# Tuning a minibinder against an L,D-transpeptidase domain

The target is an L,D-TPase catalytic domain-containing protein from Verrucomicrobiota.

Target sequence: MVISLSRQRAFVYVGNRLAIDSPICSGKRTGMTPKGQFTILEKDLNHRSTIYGNFVDNLGRVVKAGVSTRIDSAPSGTHFVGAPMKRFLRMTLKGIGLHAGYLPGYPDSHGCIRLPADMATIIYNMVPLGTPVVVE

Starting binder sequence: MLSEKELLEKGRKKAEKKARELYEKYAKKIGLSFEEFREYFMKGWATTAEQLLEKGKETENTFDYKN

Predicted structure:
Amino acid sequence: MVISLSRQRAFVYVGNRLAIDSPICSGKRTGMTPKGQFTILEKDLNHRSTIYGNFVDNLGRVVKAGVSTRIDSAPSGTHFVGAPMKRFLRMTLKGIGLHAGYLPGYPDSHGCIRLPADMATIIYNMVPLGTPVVVE
Amino acid sequence: MLSEKELLEKGRKKAEKKARELYEKYAKKIGLSFEEFREYFMKGWATTAEQLLEKGKETENTFDYKN
């Protein structure tokens, strides 16, 4: 699989044939989505971020949205709920990978590579553990 | 009520229908024949389904893609 940050696309190959061509949304700033050679280390259908999410109350209501556990503290009576990262394909031990998410038409994530929901379904099923990923 | 085999077969049929729907919707972005695409898609589905069954009964009806 090849991730083109400049084109904002993901290309999945079967042999030498281009099998899938998907739009992506990568990290908002240069370097947030690391370049290089990776492999798919883990697949998780219903992953949740341990860093980015919301603080919610006991009724599940969002009290504070768009928070980071690295810099924000939970208001009294709330707890952290990580952002969903459905159909997660892990590239790094630190938590960078591909997942279903919203594509605003420009780079906007904290570093992960978002796929349209239907493309995440396709790619998650087609891409086994150990698949090479080149980010360029 | 439904056996493990019946749940898997129901999920398999849903996944095959989904594979056809996605292929038809994204044919210009998929450089495979439908049969090649379906083979890869269904293999990935089966792997995930087996893992969910290993985790136990609290995951009943989790074999479709609504999760």

All the structures and outcomes here are computed predictions, not laboratory measurements.

## The second helix and the loop before it

The first variant changes the binder's serine 33 to aspartate and phenylalanine 37 to tyrosine. Ser33 grazes the target's Arg17, while Phe37 rests against its Ile122 and Met126. The pair leaves a much weaker predicted binder, so the starting design remains the current lead.

The binder adopts a different pose, with Asp33 making no lasting contact. Tyr37 stays on Met126 and hydrogen-bonds to its backbone, but loses Ile122. A hydroxyl may suit this greasy patch poorly, though either mutation could be responsible.

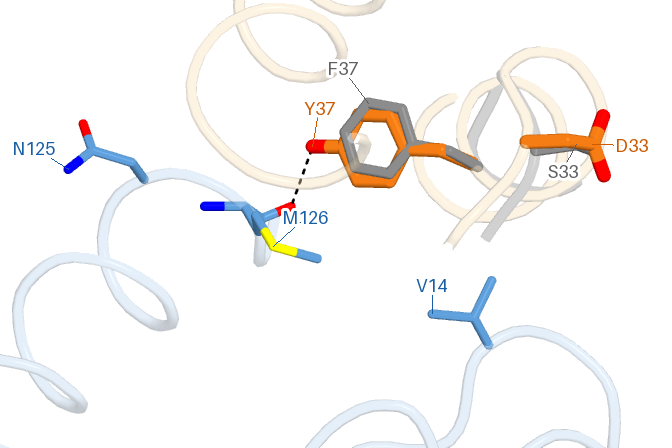
Phenylalanine 37 to tyrosine and serine 33 to aspartate near the target's Val14, Asn125 and Met126, with old side chains gray, new ones orange and target residues blue. Only one of the repeated predictions is pictured each time, with dashes for its possible hydrogen bonds; the description keeps to bonds found in a majority of the models.

## The binder's tail

Asn67, the binder's last residue, just brushes the target's Leu45. With asparagine 67 to threonine, the binder may well bind far less avidly. No reliable pose emerges, and such a faint original contact does not explain the drop.

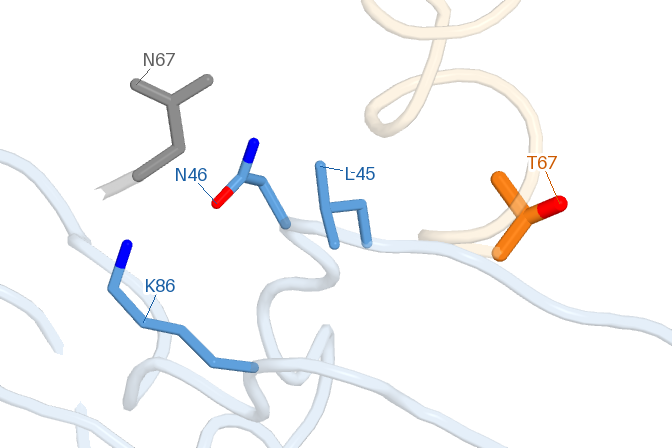
Asparagine 67 to threonine, overlaid on the earlier pose near the target's Leu45, Asn46 and Lys86.

Asparagine 67 to alanine trims the same side chain beside the target's Leu45 to a methyl group. Honestly, this mutant looks like a wash in the predictions, and the lead stays. Ala67 holds no regular contact, suggesting that the asparagine contributes little.

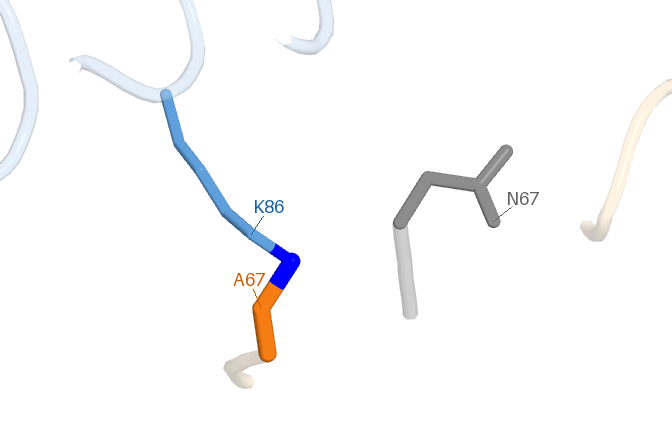
Asparagine 67 to alanine, with the target's Lys86.

## Where the two helices meet the target

Next come leucine 22 to lysine and phenylalanine 41 to valine. From separate binder helices, both old residues press on the target's Thr121 and Ile122, with Leu22 also reaching Asp118 and Phe41 reaching Asn125. Under these mutations, predicted affinity moves sharply downward. The binder cannot be placed with confidence, plausibly because a shared hydrophobic contact gains a charge and loses bulk at once.

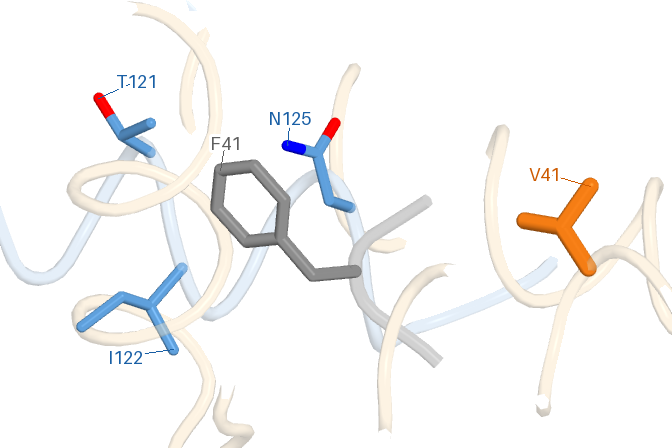
Phenylalanine 41 to valine, overlaid on the earlier pose beside the target's Thr121, Ile122 and Asn125.

Glutamate 36 to aspartate shortens a second-helix residue that forms a salt bridge with the target's Arg17. This change greatly decreases the binder's predicted affinity, and its position becomes uncertain. The charge is the same, so the likely issue is reach, or aspartate's poorer fit in a helix.

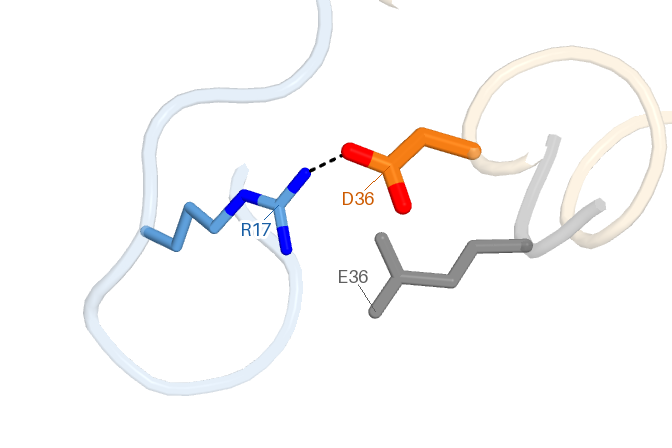
Glutamate 36 to aspartate, with the target's Arg17.

## The connecting loop and surrounding contacts

This variant combines lysine 29 to phenylalanine, glycine 31 to glutamine and phenylalanine 37 to tryptophan. Lys29 and Gly31 make backbone hydrogen bonds with the target's Asp21 and Ala19, respectively. Lys29 also touches the target's Met119, and Phe37 its Ile122 and Met126.

When all three are applied, modelled contact with the target should weaken greatly. No dependable pose is found. Added bulk may crowd the interface, but the mutations cannot be judged separately.

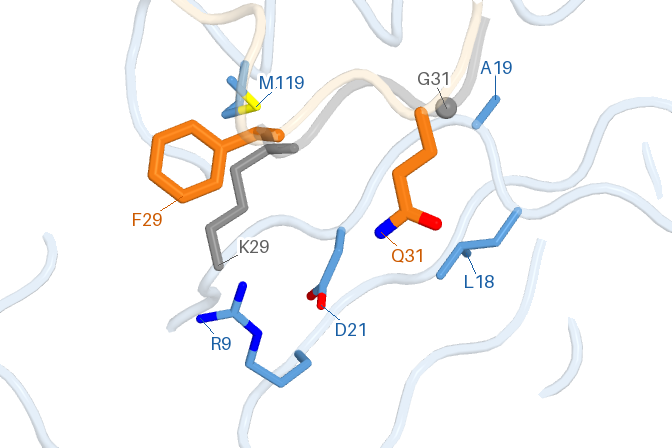
Lysine 29 to phenylalanine and glycine 31 to glutamine, near the target's Ala19, Asp21 and Met119.

Leucine 32 to serine comes with tyrosine 65 to histidine. Leu32, in the loop, covers the target's Val14 and Ala19, while Tyr65, in the tail, skims its Arg87. The pair leaves a far weaker predicted binder with no settled pose. Serine may offer too little nonpolar surface, though the histidine could also be to blame.

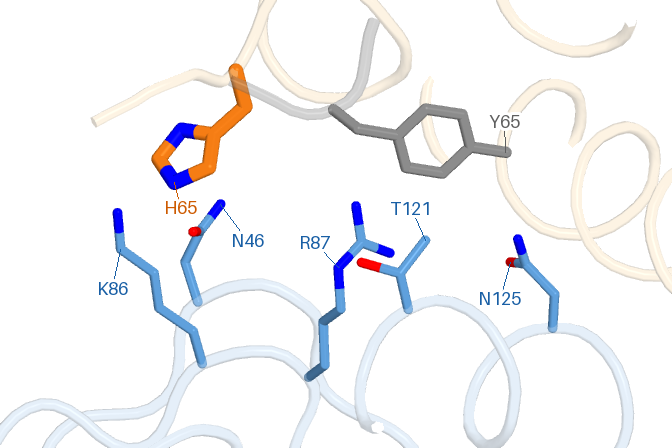
Tyrosine 65 to histidine, near the target's Lys86, Arg87 and Asn125.

Now isoleucine 30 goes to arginine, glycine 44 to leucine and tyrosine 65 to tryptophan. Ile30 lies against the target's Ile20, whereas Gly44 and Tyr65 only graze its Asn125 and Arg87. With these mutations, the binder may well bind much less avidly, and its placement is unclear. Putting a charge into an isoleucine pairing is one suspect, and crowding at position 44 is another.

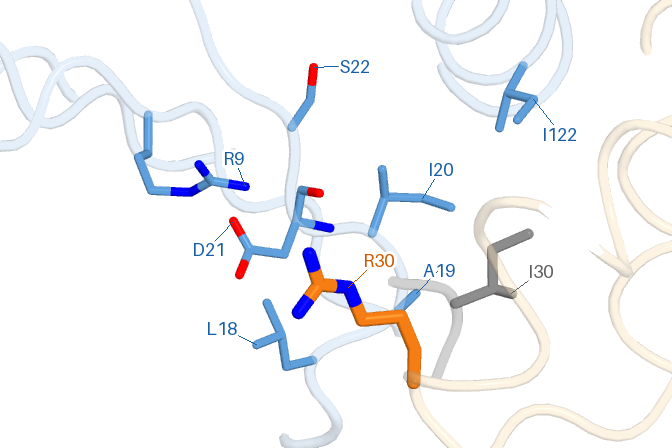
Isoleucine 30 to arginine, overlaid on the earlier pose near the target's Arg9, Ile20 and Ile122.

## Along the target's helical face

Leucine 22 to tyrosine arrives with serine 33 to aspartate and glycine 44 to alanine. Leu22 nestles against the target's Asp118, Thr121 and Ile122, while Ser33 and Gly44 lightly touch its Arg17 and Asn125. Honestly, this mutant looks like a big step backward in the predictions. It has no convincing pose. The ring may not fit in leucine's place, though its effect is not isolated.

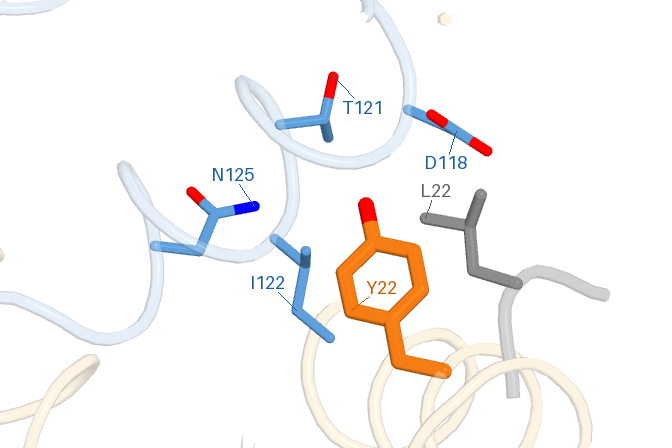
Leucine 22 to tyrosine, with the target's Asp118, Thr121, Ile122 and Asn125.

The next pair is lysine 29 to leucine and glycine 44 to asparagine. Besides touching the target's Asp21 and Met119, Lys29 sits near its like-charged Arg9. Gly44 is at the edge of the target's Asn125. Under this pair, predicted affinity falls steeply.

Leu29 keeps the backbone bond and leans on Asp21 and Met119, and Asn44 meets Asn125 and hydrogen-bonds to its backbone. These contacts look favorable and do not explain the loss, although the pose does shift.

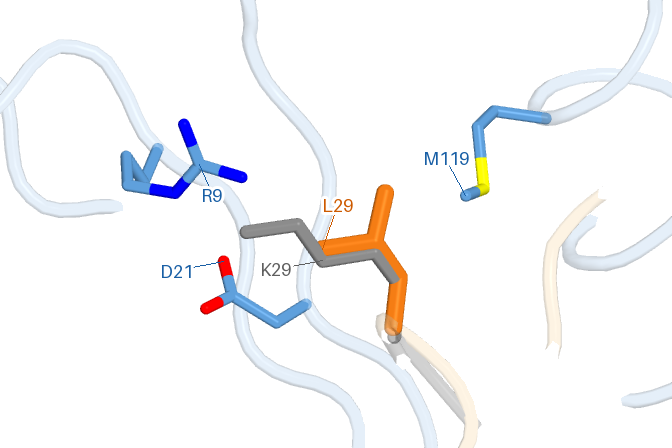
Lysine 29 to leucine, with the target's Arg9, Asp21 and Met119.

Tyrosine 26 to asparagine alters a first-helix residue that hydrogen-bonds to the target's Asp118 and lies against both it and Met119. Within the binder, this change increases predicted affinity, and the variant becomes the current lead.

Asn26 keeps the hydrogen bond and the Met119 contact, and the binder's Lys29 is no longer close to the target's Arg9. A smaller hydrogen-bond donor may let the helix settle with less charge repulsion.

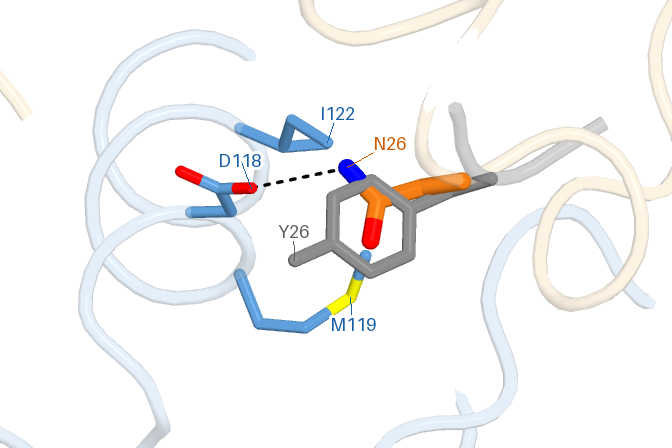
Tyrosine 26 to asparagine, with the target's Asp118, Met119 and Ile122.

On this lead, leucine 22 to arginine tests the contact with the target's Asp118, Thr121 and Ile122. When it is applied, modelled binding should weaken markedly. No trustworthy pose results. Although Asp118 offers an opposite charge, this spot seems to prefer a compact hydrophobic side chain.

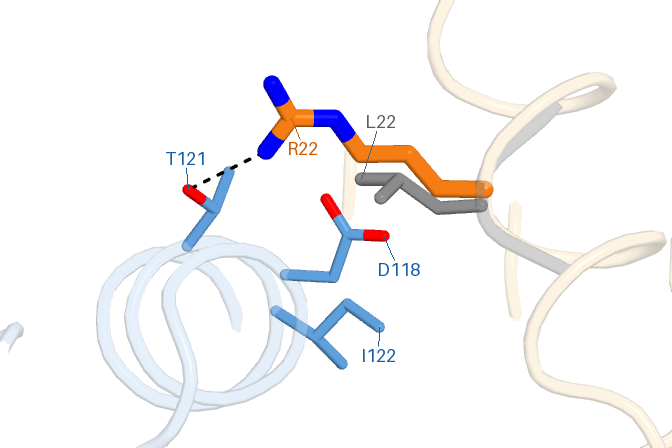
Leucine 22 to arginine, with the target's Asp118, Thr121 and Ile122.

Leucine 22 to phenylalanine and lysine 29 to phenylalanine put rings on the first helix. Leu22 meets the target's Asp118, Thr121 and Ile122, and Lys29 its Asp21 and Met119. The mutations leave a much weaker predicted binder that cannot be docked reliably. Either ring could be too bulky.

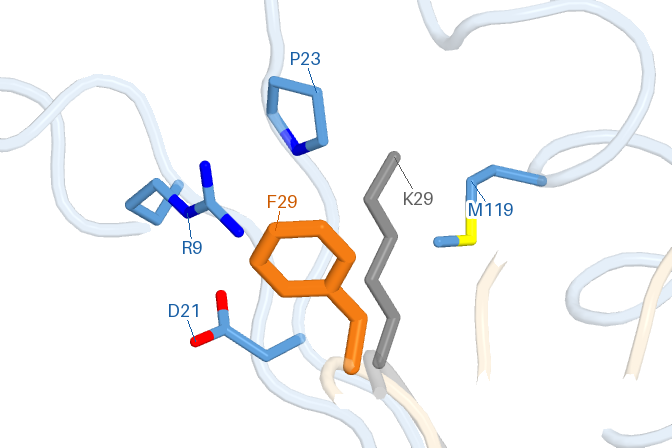
Lysine 29 to phenylalanine, with the target's Arg9, Asp21, Pro23 and Met119.

The next variant repeats leucine 22 to phenylalanine and lysine 29 to phenylalanine, adding asparagine 67 to phenylalanine. In the current lead, Asn67 faintly touches the target's Thr121. With all three, the binder may well bind far less avidly. The pose is again unresolved, so the tail mutation does not appear to offset the other two.

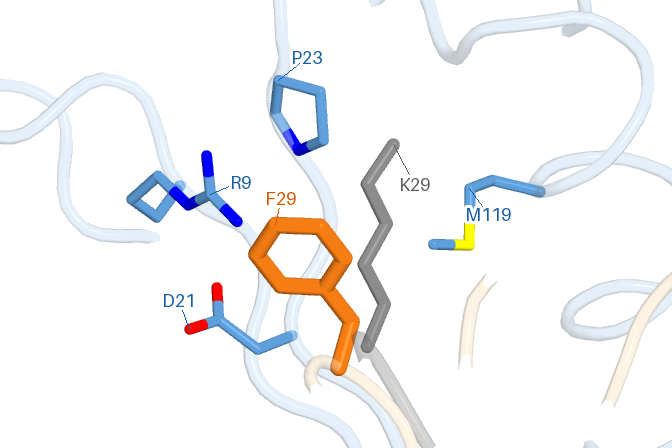
Lysine 29 to phenylalanine in the triple mutant, near the target's Asp21, Pro23 and Met119.

Leucine 22 to phenylalanine is then tried alone, against the target's Asp118, Thr121 and Ile122. Honestly, it looks like a major predicted setback, with no credible pose. This ring is enough to cause a large loss, so the verdict on Phe29 stays open. Since phenylalanine is also hydrophobic, leucine's size and shape probably matter.

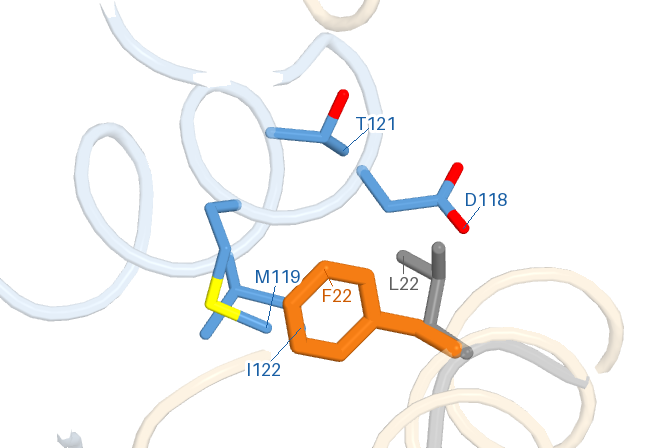
Leucine 22 to phenylalanine, overlaid on the earlier pose beside the target's Asp118, Thr121 and Ile122.

## The target's strands and Met126

Glycine 31 to serine, tyrosine 40 to isoleucine and asparagine 67 to phenylalanine come together. Gly31 bonds to the backbone of the target's Ala19, Tyr40 covers its Val14 and Met126, and Asn67 brushes its Thr121. Under these mutations, predicted affinity moves upward, and all three enter the current lead.

Ser31 keeps the backbone bond and now nestles against Ala19, while Ile40 retains Val14 and Met126. Phe67 reaches the target's Arg87, and the binder's Lys29 picks up the target's Pro23. A snugger fit may be the reason, but no single mutation can claim the gain.

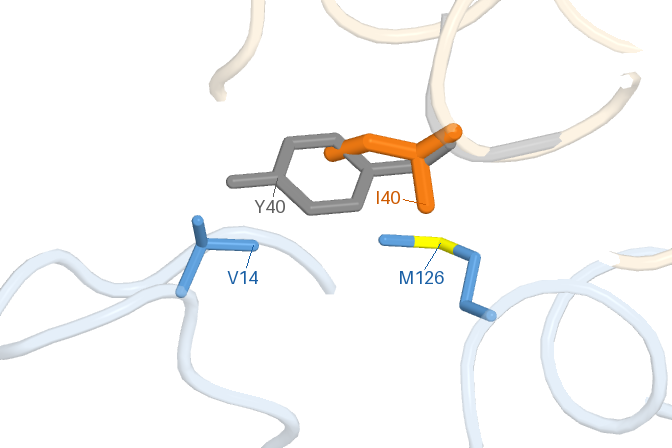
Tyrosine 40 to isoleucine, with the target's Val14 and Met126.

Leucine 32 to threonine is paired with lysine 66 to aspartate. Leu32 now rests only on the target's Ala19, and Lys66 has no lasting contact. The double change increases the binder's predicted affinity, and both mutations are carried forward.

Thr32 still touches Ala19, and Asp66 has no regular partner, so the contacts do not explain the gain. Threonine has a methyl group that serine lacks, but the earlier serine variant differed in other ways too.

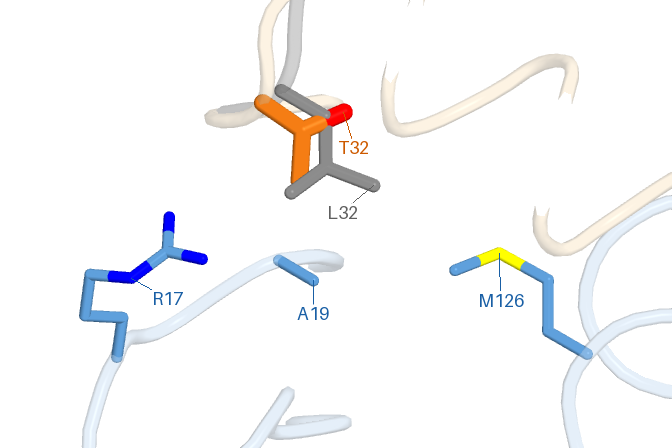
Leucine 32 to threonine, with the target's Arg17, Ala19 and Met126.

Phenylalanine 37 to leucine shrinks the side chain spanning the target's Ile122 and Met126. When it is applied, modelled contact with the target should weaken, and the lead stands.

Leu37 keeps only Met126, and the pose shifts. The binder's Ser31 gains a hydrogen bond to the backbone of the target's Leu18 but no longer nestles against Ala19, and the binder's Asn26 loses a contact with Ile122. Phenylalanine's reach probably helps hold the binder in place.

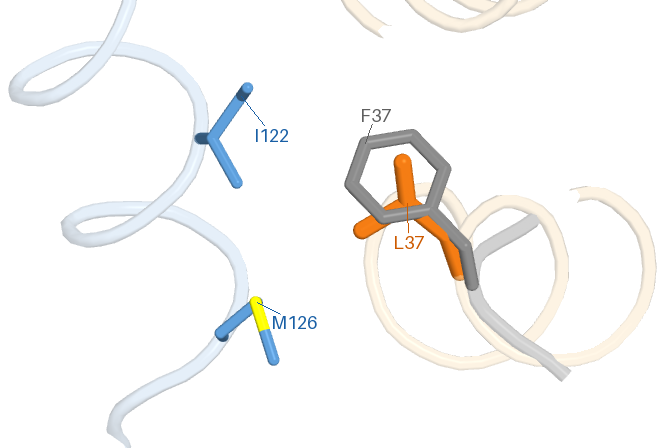
Phenylalanine 37 to leucine, with the target's Ile122 and Met126.

## What this target wants

The best design carries Asn26, Ser31, Thr32, Ile40, Asp66 and Phe67. It is predicted to bind far better than the starting design, with a confidently modelled interface.

Final binder sequence: MLSEKELLEKGRKKAEKKARELYEKNAKKISTSFEEFREIFMKGWATTAEQLLEKGKETENTFDYDF

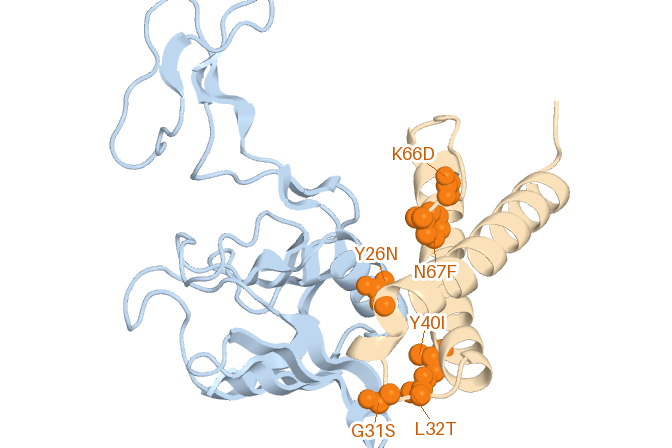
The final complex, with the target pale blue, the binder pale orange and the mutated side chains as orange spheres.

The predictions favor hydrophobic cover around the target's Thr121, Ile122 and Met126, supplied by the binder's Leu22, Phe37, Ile40 and Phe41. Around that core, they favor a lysine at 25 and a small hydrogen-bond donor at 26 facing the target's Asp118, and a full-length glutamate at 36 for its Arg17.

In the favored pose, the binder's Lys29 and Ser31 make backbone bonds to the target's Asp21 and Ala19, while Ile30 and Thr32 rest on its Ile20 and Ala19. The binder's Thr48 and Phe67 end up against the target's Leu45, though their individual value is untested.

The predictions argue against arginine or phenylalanine at 22, aspartate at 36, leucine at 37 and threonine at 67. Replacing Lys29 or Gly44, or enlarging Phe37, also fares poorly, but only alongside other mutations, so those warnings are less certain.